Single and combined edits to a nanobody modelled against a DUF192 protein

The target is a DUF192 domain-containing protein from Actinomycetota, possibly one domain of it: MPWLLLEEKVLSSIEIGSNKSFVGQSIHSEGESEETQLVMSTKLIHTFGKVESMDFVFLDESFKILEIKTLAPSRIRFSPLKTKSIVKTNEGNALRWGVQADDILEIRS

The starting binder is a nanobody (VHH): QVQLQESGGGLVQAGESLRLSCAASGGTINDYAVGWFRQAPGKEREFVASIRAGSDRTYAMDFVKGRFTISRDNSKNTLYLQMNSLKPEDTAVYYCAAGSPYRNLRSVEEVEYWGQGTQVTVSS

Computed backbone of the complex, before any changes:
């Protein structure tokens, strides 16, 4: 049961997801129950199949935040350069967590 | 379109304390990174302290660390700067500032909204 942390503060539980598409994307899974997921980076992120906005937290190889974006439903955007992984979560969570660019996140089991 | 209005400045003696307030309107203060900058006569505006959107995490410059405390009251939509042990070099116009919730508010380039400023004068 992994946890997402910032400087020893627990932000959320987090589920490790997977990516399958050549076109680029966030993981879409109708069967997933976890609000927050870590997915591998893709060139593109999207919110097709979503009815609400989503927050995307882009991370480099050291889990440093590069950028945070909120996308409305049925949108597609490029991932920032150097992105290695992405935290995908419901709109408003990144704000409630108080995370910012250059923060270094951690995942603990 | 948040609007920021500072108050609480004035003339004080060295060693005294002063509390600045910054009332926000047209937006929710907790949705922004917010902070204080200051500008002494003949100098460029410099960062003093900030607090993150959505949390109580704060940052302050070394020259004020331990003397100034930044805080936010979400129920009053107001940002504060408690300034203790004031020195003559703290004399400046103090500005309330707000910017993106997702970027550090530590330089003038990150500021999206400014208040009009409040004068603080510390006499020796």
């Amino acid at each position: 049961m992994p946890w997402l942390l910032l400087e020893e503060k627990v932000l959320s539980s987090i589920e490790i997801g997977s990516n399958k598409s050549f076109v680029g994307q966030s993981i879409h899974s109708e069967g997933e129950s976890e609000e927050t997921q870590l997915v591998m980076s893709t060139k593109l992120i999207h919110t097709f199949g979503k009815v609400e906005s989503m927050d995307f937290v882009f991370l480099d190889e050291s889990f440093k935040i590069l950028e945070i974006k909120t996308l409305a439903p049925s949108r597609i955007r490029f991932s920032p350069l150097k992105t290695k992984s992405i935290v995908k979560t419901n709109e408003g969570n990144a704000l409630r967590w108080g995370v910012q660019a250059d923060d270094i996140l951690e995942i603990r089991s | 379109q948040v609007q920021l209005q500072e108050s609480g400045g004035g003339l004080v003696q060295a060693g005294e304390s002063l509390r600045l307030s910054c009332a926000a309107s047209g937006g929710t203060i907790n949705d922004y990174a917010v902070g204080w900058f200051r500008q002494a006569p003949g100098k460029e505006r410099e960062f003093v302290a900030s607090i993150r959107a959505g949390s109580d995490r704060t940052y302050a410059m070394d020259f004020v660390k331990g003397r100034f405390t930044i805080s936010r009251d979400n129920s009053k939509n107001t940002l504060y700067l408690q300034m203790n042990s004031l020195k003559p070099e703290d004399t400046a116009v103090y500005y309330c500032a707000a910017g993106s919730p997702y970027r550090n508010l530590r330089s003038v380039e990150e500021v999206e909204y400014w208040g009009q400023g409040t004068q603080v004068t510390v006499s020796s």

The site comprises target residues A94, L95, R96 and W97 in a helix, L6 and I68 in strands, and E7, G98, V99, Q100, A101 and D103 in loops. Numbering is sequential along each chain and follows no antibody scheme. Below, target residues are marked as such, and all others are the binder's. All structures and binding outcomes here are computed, not measured.

In the starting CDR2, R52 hydrogen-bonds to the backbone of target G98, packs against and hydrogen-bonds to target Q100, and forms a salt bridge with target D103. R57 pairs with target E7. In CDR3, P101 rests on target L95, and the backbones of P101 and R103 hydrogen-bond to target Q100. Y102 lies against target I68 and A94 and makes a backbone-to-backbone hydrogen bond with target A101. Each mutant is built from and compared with the reference, the best design up to that point.

N104P, in CDR3, is predicted to improve binding. The asparagine only grazes target Q100, whereas proline packs against it. The ring probably offers a compact nonpolar surface for the glutamine and may also stiffen the loop. This mutant becomes the reference.

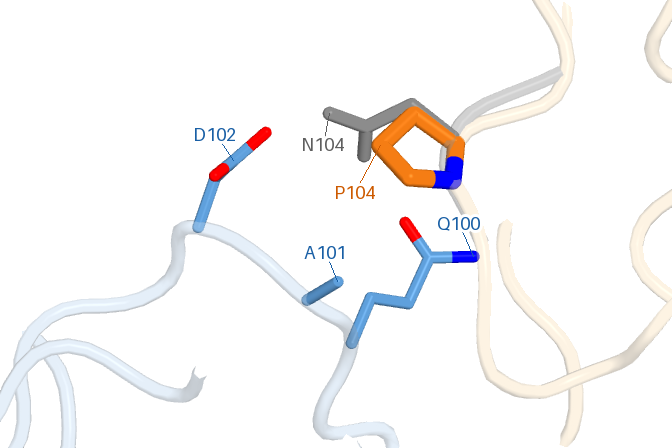
N104P near target Q100, A101 and D102, with the old side chain gray, the new one orange and target residues blue. In every panel, a dashed line is a polar contact in that particular model; the text counts only contacts that most of the models share.

V34M, in CDR1, is superior by the score and is carried forward. Neither valine nor methionine touches the target consistently, so the contacts do not explain the gain. An effect on the nanobody's internal packing is possible.

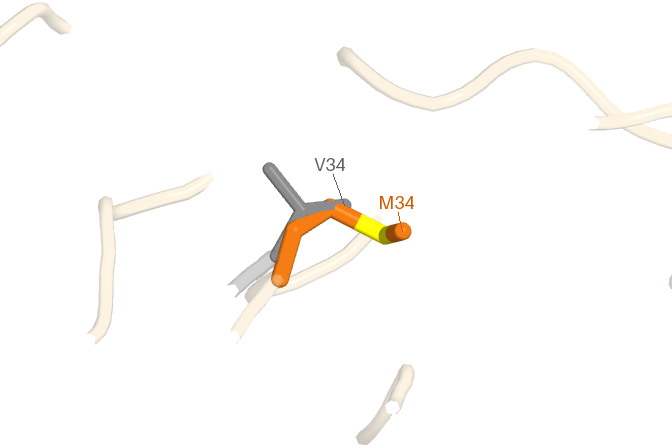
V34M, with no target residue close enough to draw.

Together, A53I, S55N and R57T in CDR2 and P104V in CDR3 are predicted to weaken binding greatly. I53 turns a light contact into packing on target L95 and Q100, but N55 loses serine's faint contact with target G98, T57 loses the salt bridge to target E7, and V104 only brushes target Q100. The losses plausibly outweigh the gain, though no one edit can be blamed.

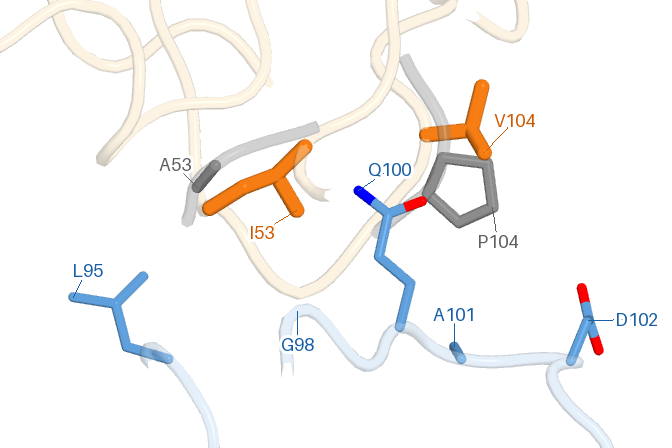
A53I and P104V near target L95, G98 and Q100.

The mutant with R52N, G54W, R57K and P101L is far inferior by the score. It yields no reliable pose, so its contacts are unknown. It replaces both salt-bridging arginines and the proline on target L95, and puts tryptophan where glycine skims target L95 and R96. Lost pairing and crowding are both possible causes.

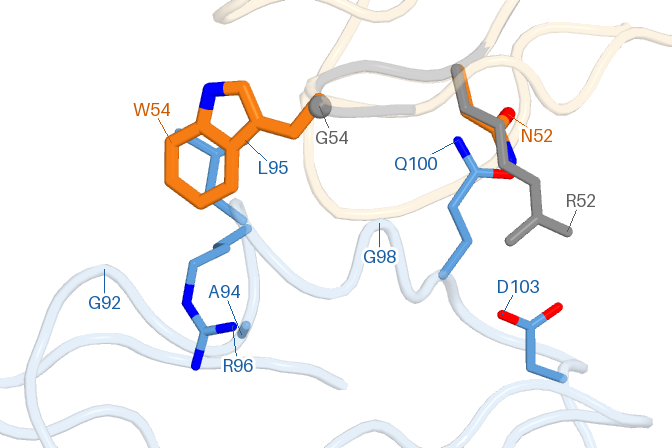
R52N and G54W laid onto the reference pose, near target L95, R96, G98, Q100 and D103.

Combining I29V and D31N in CDR1, S55A in CDR2 and R103Q in CDR3 is predicted to strengthen binding. Position 29 stays off the target, position 31 still grazes target L95, and Q103 keeps the backbone hydrogen bond to target Q100. A55 lightly touches target L95 through G98, where serine reached only the last of these, while P101 stops packing on target L95. These small shifts single out no cause, and all four edits enter the reference.

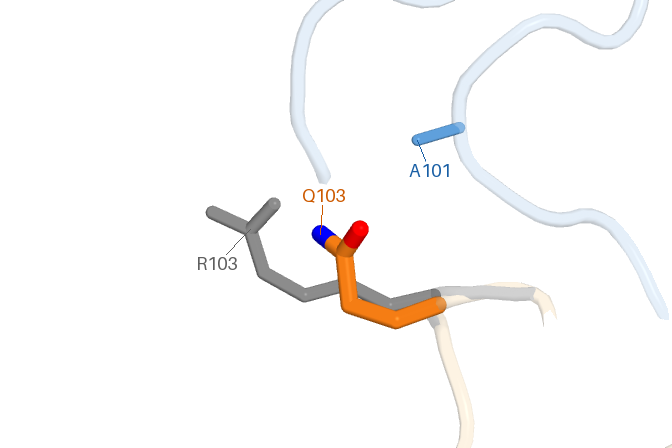
R103Q beside target A101.

E112D, in CDR3, leaves predicted binding about the same. Neither acidic side chain has a steady target contact, which may be why shortening it matters little. The reference keeps E112.

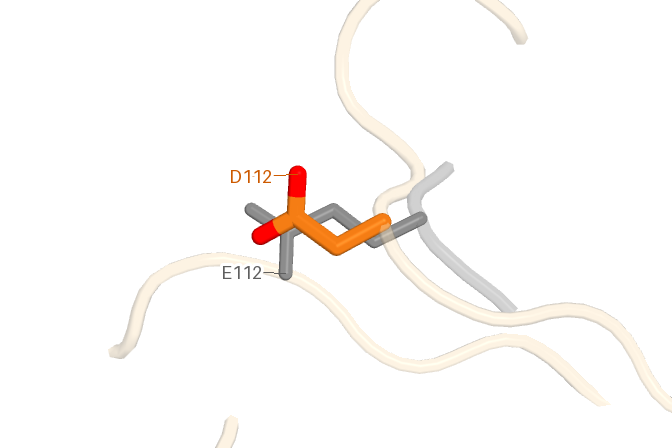
E112D, with no target residue within drawing range.

S100G, also in CDR3, is level with the reference by the score and is not retained. Neither residue engages the target steadily. The neighboring P101 loses its backbone hydrogen bond to target Q100, suggesting that this bond can be given up at little cost.

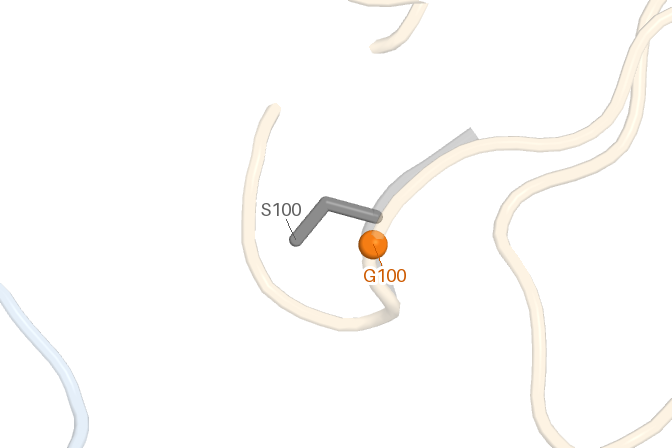
S100G, with no target residue near enough to show.

A55R is predicted to impair binding severely. In place of alanine's light contacts, arginine hydrogen-bonds to the backbone of target G98, packs on target Q100 and pairs with target D103. The pose shifts, however: R52 gives up its bonds to target G98 and D103, and R57 parts from target E7. New hydrogen bonds from R52 to target A101 and A53 to target Q100, and renewed P101 packing on target L95, do not compensate. The added arginine seems to compete with R52 for the same partners.

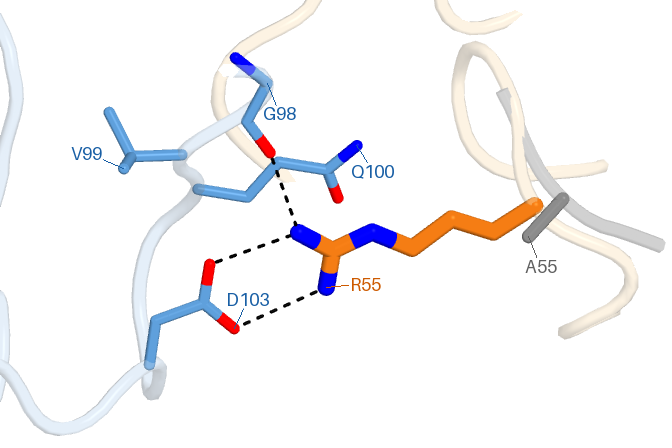
A55R near target G98, V99, Q100 and D103, with the old binder laid onto the new pose.

With Y102K, binding is predicted to weaken sharply. In the reference, the tyrosine covers target I68, A94 and L95. Lysine keeps the contact with target I68 and the backbone bond to target A101, and adds a hydrogen bond to target T70, while R57 gains packing on target L6. But lysine no longer packs on target A94 or L95. A slender, charged chain is probably a poor substitute for a broad ring on this nonpolar patch.

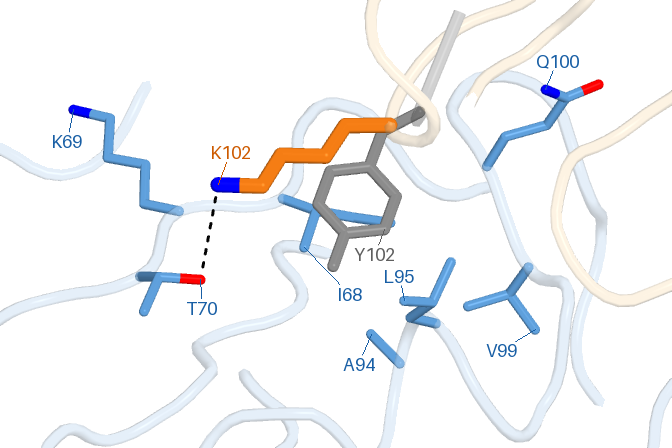
Y102K near target I68, T70, A94 and L95.

Q103S is inferior by the score. Serine preserves this position's backbone hydrogen bond to target Q100, while P101 loses its own. S100G shed that same bond without penalty, so the contacts leave the decline largely unexplained.

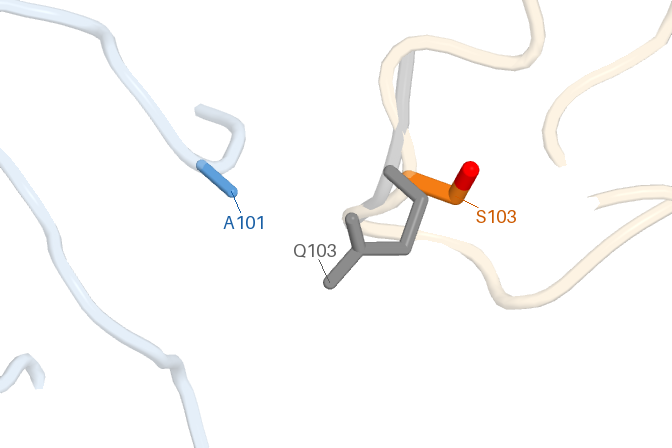
Q103S beside target A101.

N31D, R52Y, G54N and Y102E in combination are predicted to impair binding greatly. No dependable pose emerges. Positions 31 and 54 make only glancing contacts in the reference, so suspicion falls on removing the arginine paired with target D103 and placing a carboxylate at the nonpolar patch. The edits cannot be separated here.

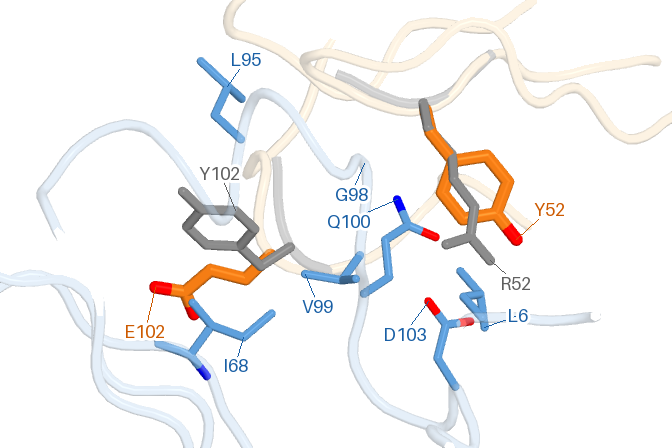
R52Y and Y102E laid onto the reference pose, near target I68, L95, G98, Q100 and D103.

The set R52L, A53H, G54M and Q103T is far inferior by the score. L52 packs on target G98 and Q100 but makes none of arginine's polar bonds, and T103 keeps only a faint contact with target Q100. H53 packs on target L95 and bonds to its backbone, N31 also packs there, and M54 brushes target K9 and L95 through G98. R57 leaves target E7 for target G98 and D103. The extra packing apparently fails to make up for the disrupted polar network.

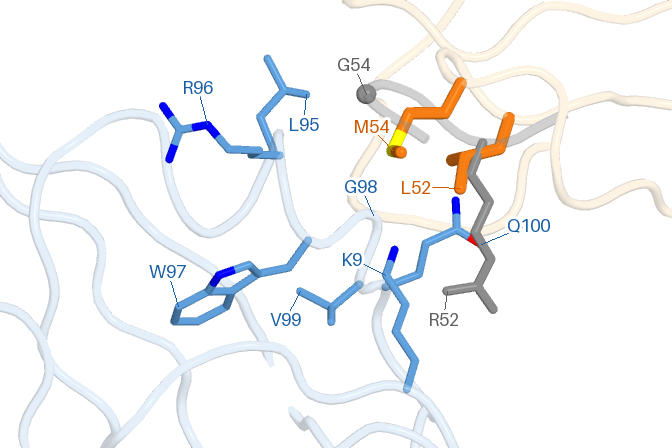
R52L and G54M near target K9, L95, R96, W97, G98 and Q100.

A33S, in CDR1, produces no clear change in predicted binding and is not adopted. The hydroxyl turns a glancing contact with target Q100 into a hydrogen bond. Such a bond may merely repay the cost of taking both groups out of water.

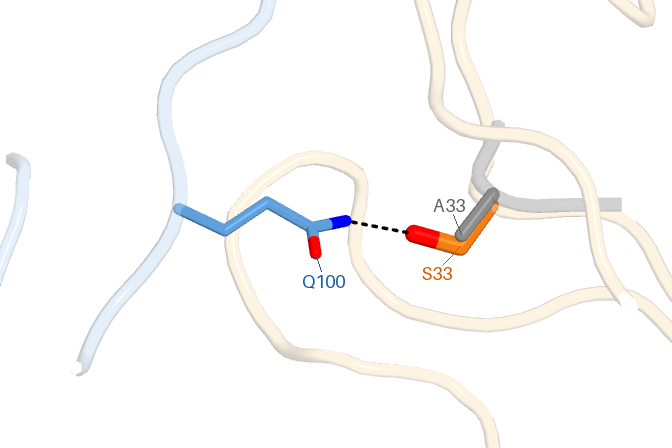
A33S beside target Q100.

P104Y is predicted to weaken binding substantially. Tyrosine reaches target D103 with a hydrogen bond but gives up proline's packing on target Q100, and P101 loses its backbone bond to that glutamine. As with asparagine and valine here, the missing packing or a less constrained loop may be responsible.

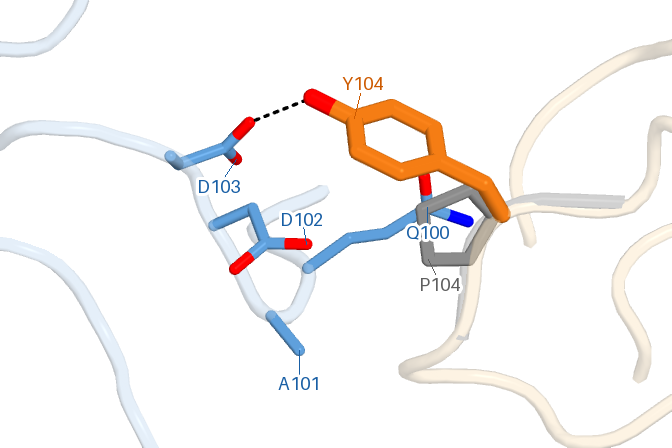
P104Y near target Q100, A101, D102 and D103.

For Y102V, the score is far inferior to that of the reference, and no pose can be assigned with confidence. Valine is nonpolar but probably too short to span target I68, A94 and L95. Hydrophobicity alone thus seems insufficient.

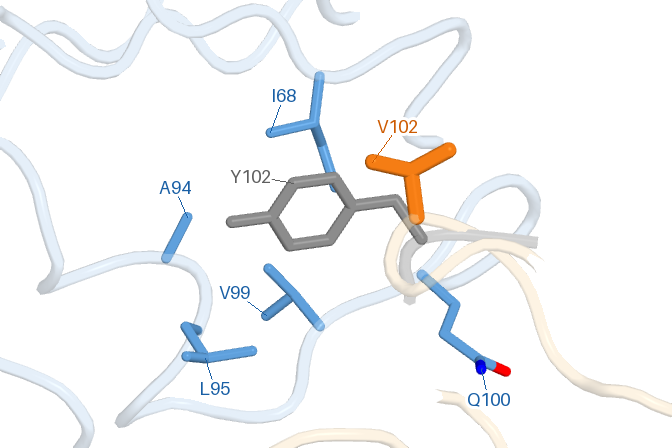
Y102V laid onto the reference pose, near target I68, A94 and L95.

R52H is predicted to impair binding. Histidine retains the hydrogen bonds to target G98 and Q100 and the packing on the latter, but not the salt bridge to target D103. R57 takes up that bridge and gains contacts with target G98 and L6, while P101 loses its bond to target Q100. The shorter, mostly neutral histidine appears to do only part of arginine's job, and the bridge from R57 does not restore the balance.

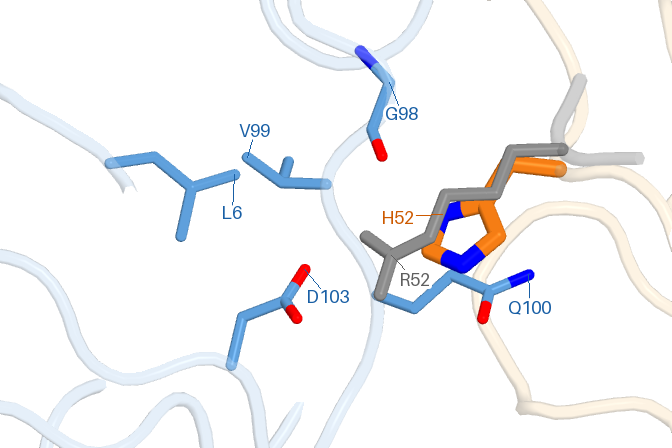
R52H near target L6, G98, Q100 and D103.

The mutant carrying T28S in CDR1 with Y102F, Q103R and P104N is inferior by the score. Position 28 stays off the target, F102 reproduces tyrosine's packing and backbone bond, and R103 keeps the backbone bond to target Q100. N104 merely grazes target Q100, A101 and D102. Losing the proline is a plausible cause, since N104P helped on its own, but the other edits may contribute.

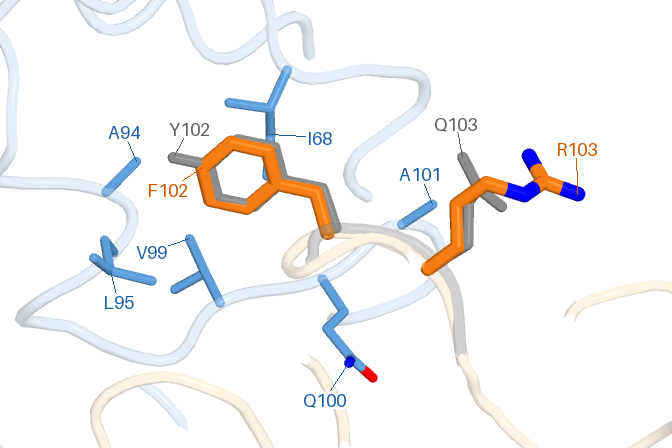
Y102F and Q103R near target I68, A94, L95, Q100 and A101.

Y102R is predicted to weaken binding markedly. Arginine packs on target I68, hydrogen-bonds to its backbone and to target T70, and keeps the bond to target A101. P101 trades its bond to target Q100 for packing on target L95. Like lysine, arginine at 102 abandons target A94 and L95, and polar bonds evidently do not replace that coverage.

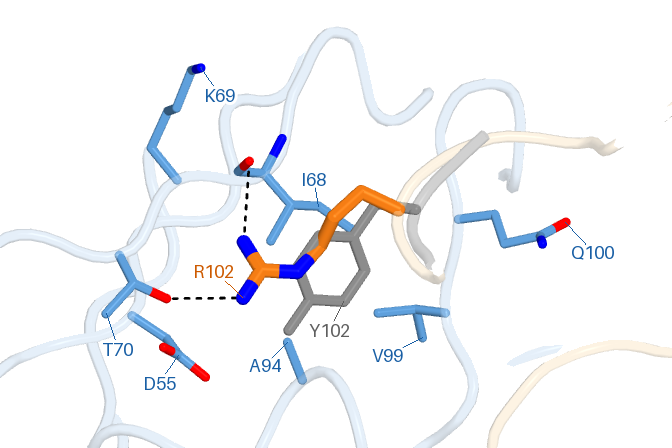
Y102R near target I68, K69, T70 and A94.

The best design overall carries I29V, D31N, V34M, S55A, R103Q and N104P. It is far superior to the start by the score, and its predicted interface is moderately confident. Its sequence is: QVQLQESGGGLVQAGESLRLSCAASGGTVNNYAMGWFRQAPGKEREFVASIRAGADRTYAMDFVKGRFTISRDNSKNTLYLQMNSLKPEDTAVYYCAAGSPYQPLRSVEEVEYWGQGTQVTVSS

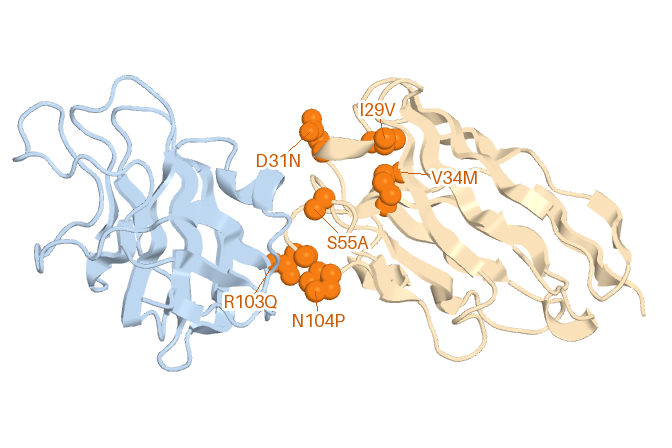
The final complex, with the target pale blue, the binder pale orange and side chains that differ from the start as orange spheres.

For this target, the predictions favor a broad aromatic side chain at binder position 102, covering target I68, A94 and L95. Tyrosine is best supported, while phenylalanine makes the same contacts but appears only in an inferior combination. They favor arginine at 52, whose length and charge engage target G98, Q100 and D103 together, and proline at 104 against target Q100. R57 paired with target E7 is also worth keeping, although it is never edited alone. Backbone bonds from positions 101 to 103 complete the interface, with glutamine preferred to serine at 103. Methionine is favored at 34 without touching the target.

The predictions disfavor charged or small residues at 102, tyrosine at 104, and a competing arginine at 55, where the best design has a small alanine. Added hydrogen bonds bring no predicted benefit in themselves, least of all when they come at the expense of existing packing or salt bridges.